The target is a YbaB/EbfC family nucleoid-associated protein from Saccharopolyspora indica.

Target sequence: MNADLPEMTDLLQRMQHQQAEIDRIRRDIDSSLVSGCSRDNEVTATVRGTGRFTEIAIDPEALRRYDARDIGEMVAEAANDALEQLAKTAEQRLTPVLGELG

Starting nanobody, numbered sequentially along the chain: QVQLVESGGGLVQAGDSLRLACAASGITNRILEMGWFRQAPGKEREYIARINLRDGSTYYADSVKGRYTISRDNAKNTAYLQMNSLKPEDTANYYCAAGIVVFEDGRERDYDYWGQGTQVTVSS

The predicted pose of the binder on its target:
Amino acid sequence: MNADLPEMTDLLQRMQHQQAEIDRIRRDIDSSLVSGCSRDNEVTATVRGTGRFTEIAIDPEALRRYDARDIGEMVAEAANDALEQLAKTAEQRLTPVLGELG
Amino acid sequence: QVQLVESGGGLVQAGDSLRLACAASGITNRILEMGWFRQAPGKEREYIARINLRDGSTYYADSVKGRYTISRDNAKNTAYLQMNSLKPEDTANYYCAAGIVVFEDGRERDYDYWGQGTQVTVSS
Repeated sequence: MNADLPEMTDLLQRMQHQQAEIDRIRRDIDSSLVSGCSRDNEVTATVRGTGRFTEIAIDPEALRRYDARDIGEMVAEAANDALEQLAKTAEQRLTPVLGELG
Repeated sequence: QVQLVESGGGLVQAGDSLRLACAASGITNRILEMGWFRQAPGKEREYIARINLRDGSTYYADSVKGRYTISRDNAKNTAYLQMNSLKPEDTANYYCAAGIVVFEDGRERDYDYWGQGTQVTVSS
């Protein structure tokens, strides 16, 4: 800690800015909505960044074609895809800021 | 997946109006937001408008606010950009984009799907 006072002040301001940026990104992610779908695209799932699902949408044609177990598997696929997209979004938003911290 | 096709571009005179359309096809039920960007020759691409497909909320860049209106027709999976009082500086290639992520505050958008663009040229 042999930096003169102006260099130390600048470091503290950068750290405060970086912490504020991390906090902003976390709030943005928590309030975001992310969509995922099943492999056949007949089921979609929407998840909030907190991990709470707000909607599962099933194509009515799928309800006529598939039994309940198949629909349940498609719902799981859509939900897992939405969670994967949420994780990618969080990583993409946070990685640049965390890389600055070193 | 999702395909976006823009239409409605062309050559107009300053003061004219023009309506762009962006038709989405494919797996459109996962799209949460649609937006418009433009890129003038020699400039960086500019984010100019978006519409949240779930609640209808909109955003406009200051450069077009009051002159442009974004709207949607969910039944046709189409977003529209009504451009009024066009100026020569509005000359650009206009791109439609669609996203599967929506941030509540409406700031920066990284969109997952992009159209090929439609040229708008405004002569004085």

All structures and outcomes described here are model predictions, and none comes from an experiment.

The first step is F103Y in CDR3, and the predicted effect is negative. F103 rests against the target's D28, S32, T89 and R93. Tyrosine keeps D28 and S32 but leaves T89 and trades its packing against R93 for a hydrogen bond, suggesting that a snug nonpolar ring is worth more here.

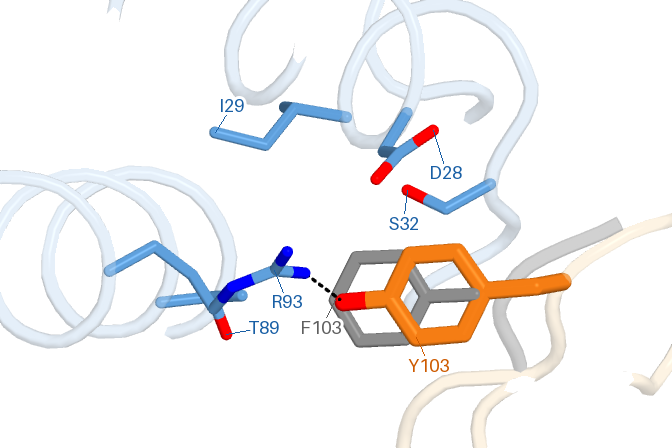
F103Y beside target D28, S32, T89 and R93, with the old side chain gray, the new one orange and target residues blue. Here and below, any dashes link polar atoms that lie close in one sampled model; a bond that most other predictions lack is treated as absent in the text.

I100Q, also in CDR3, is expected to give a weaker binder. The main-chain hydrogen bond to the target's strand residue S35 survives, but glutamine loses isoleucine's contact with the helical Q85, which probably accounts for the drop.

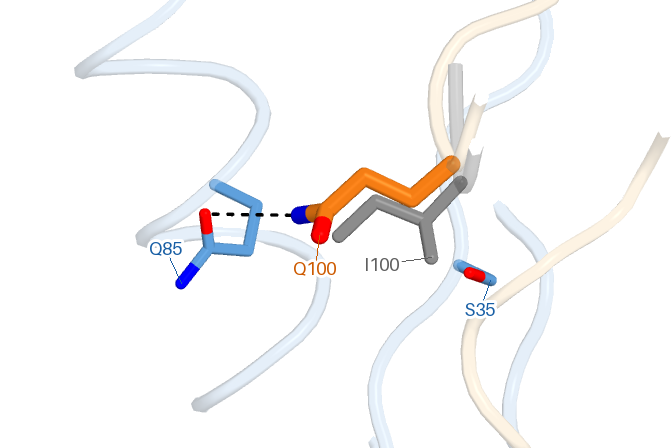
I100Q with target S35 and Q85.

For L32E in CDR1, the predicted effect is strongly negative. The leucine lies across the target's strand residues L33, V34, S35 and T46, and with glutamate the model cannot place the nanobody reliably. Burying a charge on this largely nonpolar patch is likely costly.

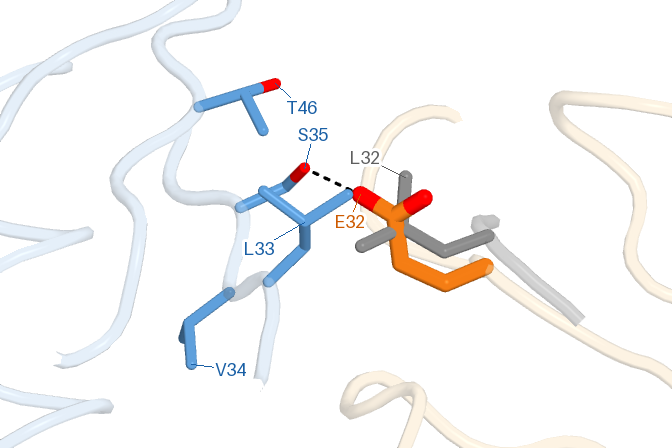
L32E with target L33, V34, S35 and T46.

I27D in CDR1 leaves predicted binding essentially unchanged. Aspartate touches the target's loop residue N41 as isoleucine does, so this contact seems not to need a hydrophobic side chain. The starting design remains the incumbent.

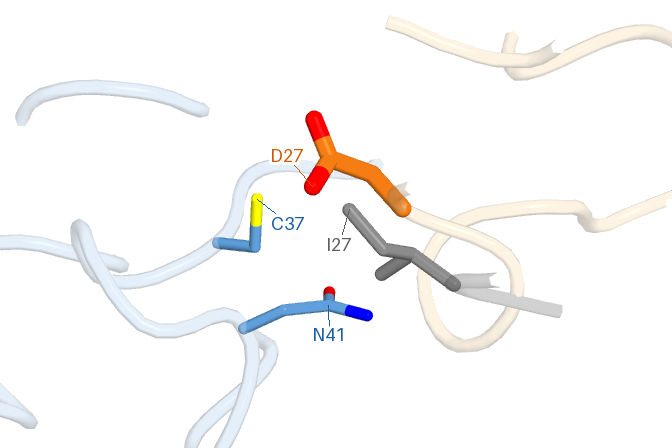
I27D with target C37 and N41.

With L32S, the nanobody is expected to be a much weaker binder, and no dependable pose emerges. Serine is uncharged, so charge alone cannot explain this position's sensitivity; it is probably too small and polar to cover the strand as leucine does.

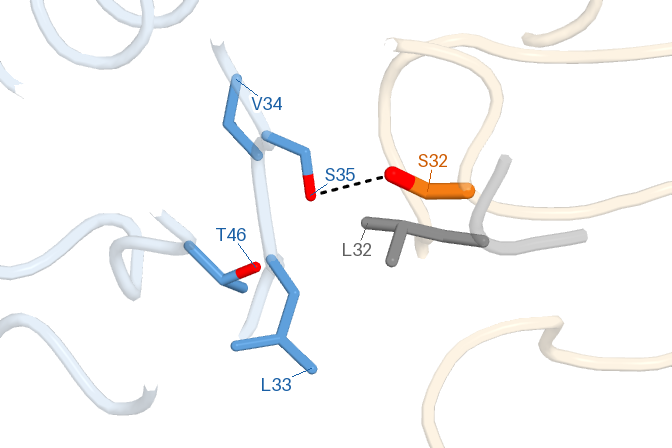
L32S with target L33, V34, S35 and T46.

R30P in CDR1 has a large negative predicted effect. R30 hydrogen-bonds through its backbone to the target's S35, lies against G36 and C37, and forms a salt bridge with D81. The proline variant has no trustworthy pose to inspect, but proline lacks an amide hydrogen and restricts the main chain, either of which could upset the bond to S35.

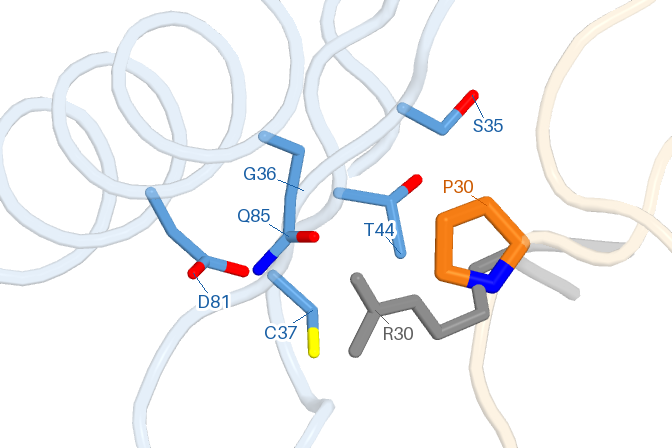
R30P with target S35, G36, C37 and D81.

L32K is expected to make a far weaker binder, again with uncertain placement. Lysine offers a long aliphatic stem, but its charged tip apparently suits the patch around the target's L33 and V34 no better than glutamate does.

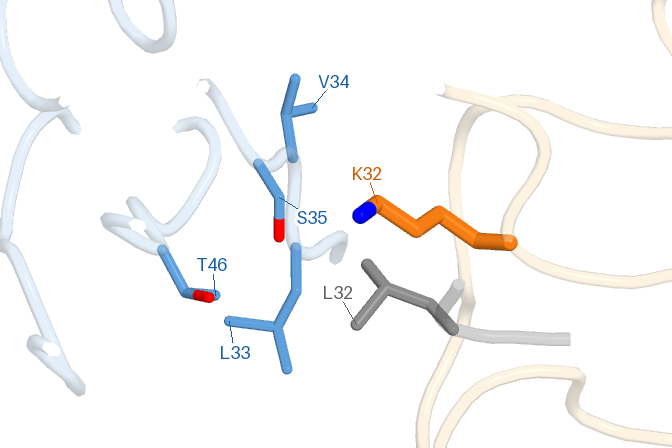
L32K with target L33, V34, S35 and T46.

Next comes G106M in CDR3, whose predicted effect is positive. Neither residue touches the target consistently, but the neighbors shift. The binder's I100 gains a further backbone hydrogen bond to target S35, F103 reaches target I29, and D105 gains a backbone hydrogen bond to target R93. Like-charge approaches of D105 to target D28 and R107 to target R24 disappear, as does the contact of binder N29 with target T44. Replacing a flexible glycine may settle the loop into a better shape. G106M becomes the incumbent.

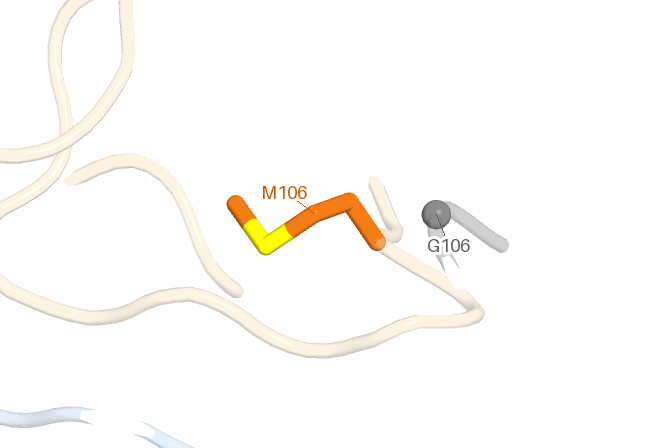
G106M, with the old binder laid onto the new pose and no target residue near enough to draw.

On that background, the CDR3 mutation D110E is expected to give a weaker binder. In the incumbent, D110 forms a salt bridge with the target's R93, which glutamate only grazes, and I100 loses its extra bond to target S35. The charge is the same, so side-chain length seems to matter.

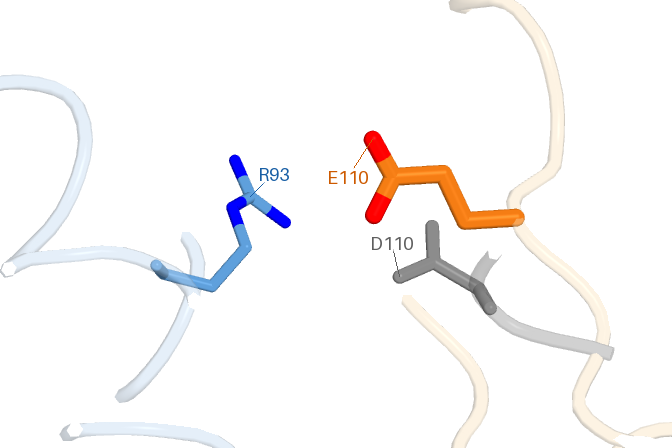
D110E with target R93.

The predicted effect of I27Y/D110L is negative. Y27 keeps the target's N41, adds C37 and hydrogen-bonds to the backbone of R39. L110, however, cannot form the salt bridge to target R93, and the CDR3 contacts gained with G106M vanish. Given D110E, position 110 is the likelier culprit, though this step does not separate the mutations.

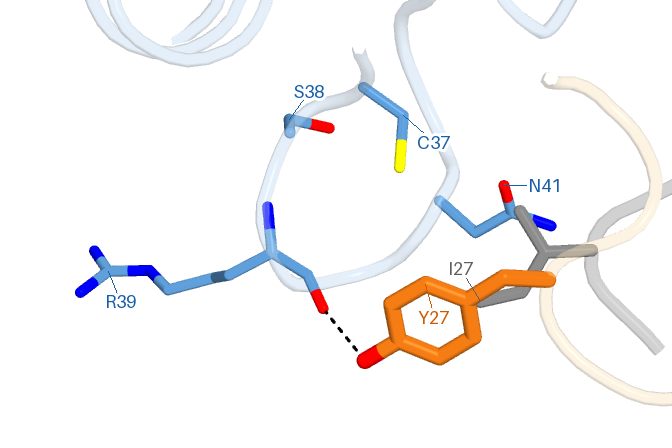
I27Y with target C37, S38, R39 and N41.

G99A in CDR3 has a roughly neutral predicted effect. Neither residue makes lasting contact with the target, and although neighboring I100 loses its extra bond to target S35, the methyl group seems tolerated. It is not carried forward.

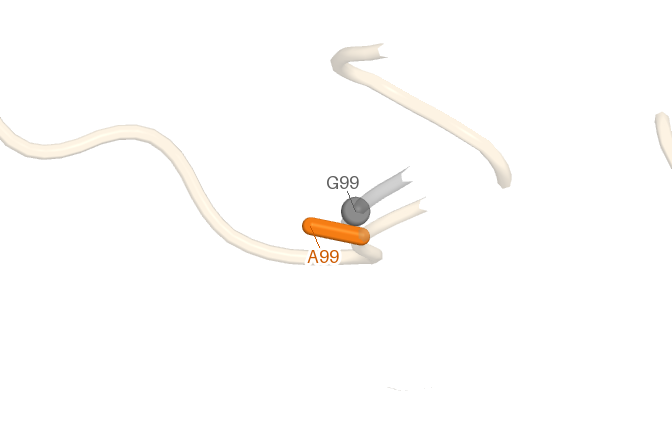
G99A, with no target residue near enough to draw.

F103P/E104Q is expected to produce a much weaker binder. Phenylalanine contacts the target's D28, I29, S32, T89 and R93, whereas proline merely brushes D28, S32 and R93. Q104 skims target S31, where E104 has no consistent partner. I100 also loses target Q85 and its extra bond to S35, and D105 its bond to R93. Removing the ring and constraining the loop is the plausible cause, although E104Q may contribute.

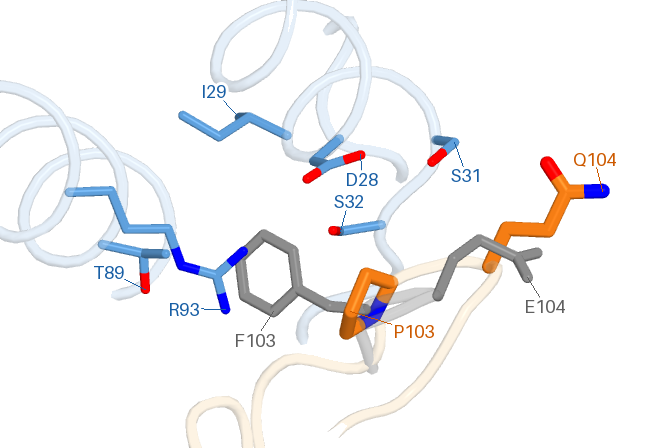
F103P/E104Q with target D28, I29, S31, S32, T89 and R93.

The predicted effect of L32Y is strongly negative, and the model finds no convincing way to seat the nanobody. An aromatic ring thus does no better than the charged or small replacements. The strand surface appears to select for leucine's size and shape as well as its hydrophobicity.

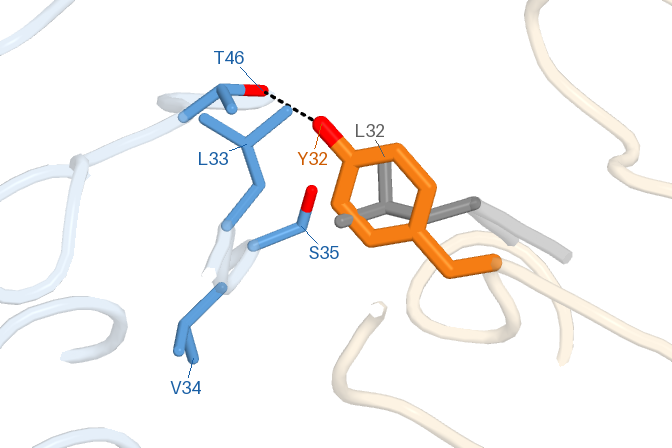
L32Y with target L33, V34, S35 and T46.

R30L/I100R is expected to be a stronger binder. L30 gives up the salt bridge to the target's D81 but keeps the backbone bond to S35 and lies along S35, G36 and C37. R100 takes over D81, retains the main-chain pairing with S35 and adds a side-chain hydrogen bond to that residue's backbone. Unlike glutamine, it also keeps contact with Q85. Elsewhere, binder N29 regains target T44 and D105 forms a salt bridge with target R24, though E104 comes near the like-charged target D28. In effect the positive charge moves from CDR1 to CDR3, so the mutations may be complementary, and neither can be credited alone. Both join G106M in the incumbent.

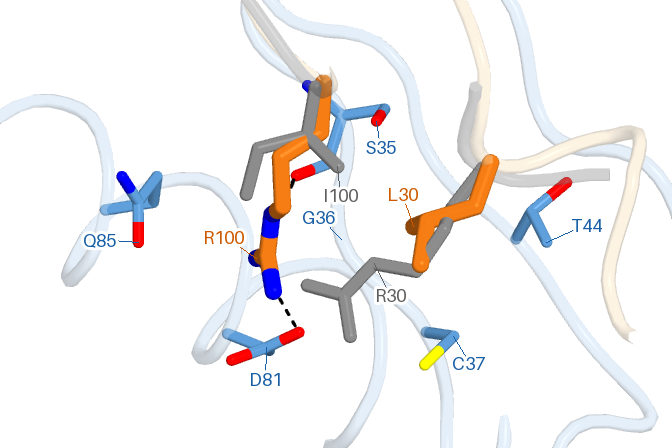
R30L/I100R with target S35, G36, C37, D81 and Q85.

V101T in CDR3 makes no appreciable difference to predicted binding. Threonine, similar in shape to valine, stays against the target's V34 and adds a hydrogen bond to T89, while binder D112 gains one to target Q85. Against that, L32 loses target T46 and R100 its packing against target S35. Gains and losses seem to cancel, and the incumbent keeps valine.

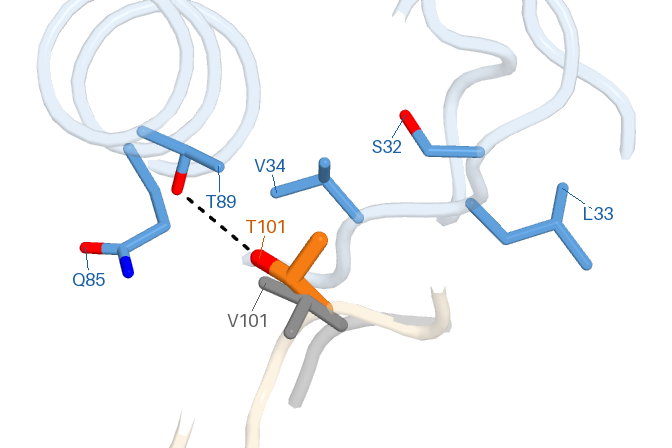
V101T with target V34, Q85 and T89.

For R107Y in CDR3, the predicted effect is positive. In the incumbent, R107 leans on the target's R93, putting its positive charge near both R93 and R24. Tyrosine keeps the R93 contact without the repulsion, a likely reason for the gain, and aromatic rings generally sit well against arginine. The binder's Q1 also picks up a hydrogen bond to target N41, and V102 nestles against target L33, while R100 loses its packing against target S35. The mutation is kept.

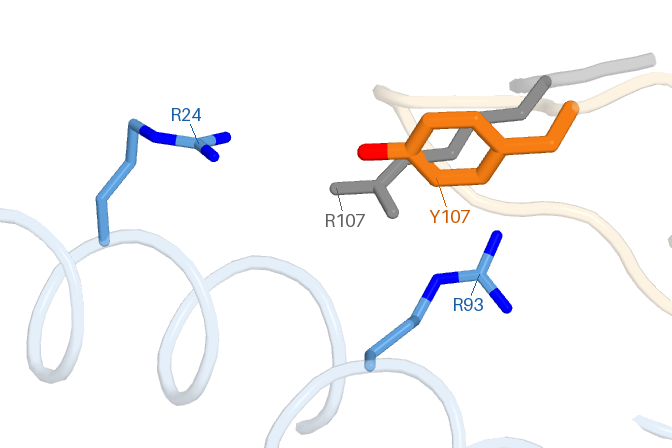
R107Y with target R24 and R93.

The best design overall is R30L/I100R/G106M/R107Y. It has a confidently modelled interface and is expected to be a far stronger binder than the starting nanobody.

Final sequence: QVQLVESGGGLVQAGDSLRLACAASGITNLILEMGWFRQAPGKEREYIARINLRDGSTYYADSVKGRYTISRDNAKNTAYLQMNSLKPEDTANYYCAAGRVVFEDMYERDYDYWGQGTQVTVSS

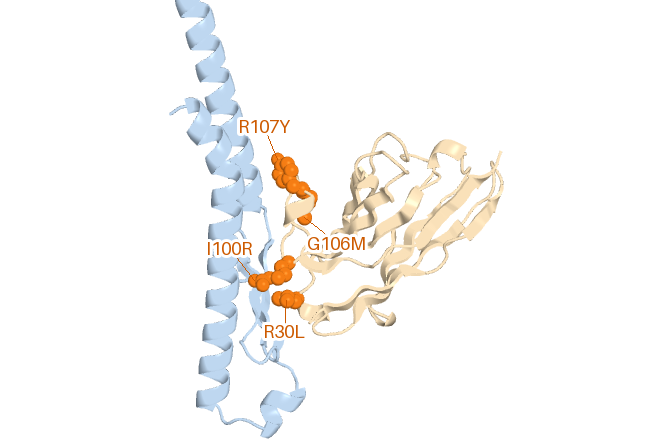
The whole final complex, with the target pale blue, the binder pale orange and the side chains of R30L/I100R/G106M/R107Y as orange spheres.

The predictions favor a binder that grips the target's L33–C37 strand through backbone hydrogen bonds from positions 30, 100 and 102, with leucine at 32 covering the strand's surface. They favor an arginine that reaches the target's D81, best supplied from position 100 alongside leucine at 30. Against the target's helices, they prefer phenylalanine at 103, and around R93 a short acidic side chain at 110 and an uncharged aromatic at 107. Methionine is preferred to glycine at 106, probably for the shape of the loop, while positions 27, 99 and 101 tolerate the single changes tried.

The predictions argue against charged, small polar or aromatic residues at 32, proline at 30 and probably at 103, glutamine at 100, tyrosine at 103, lengthening or neutralizing D110, and positive charge beside the target's R24 and R93. A new hydrogen bond alone is no assurance of better predicted binding when existing packing is lost along with it.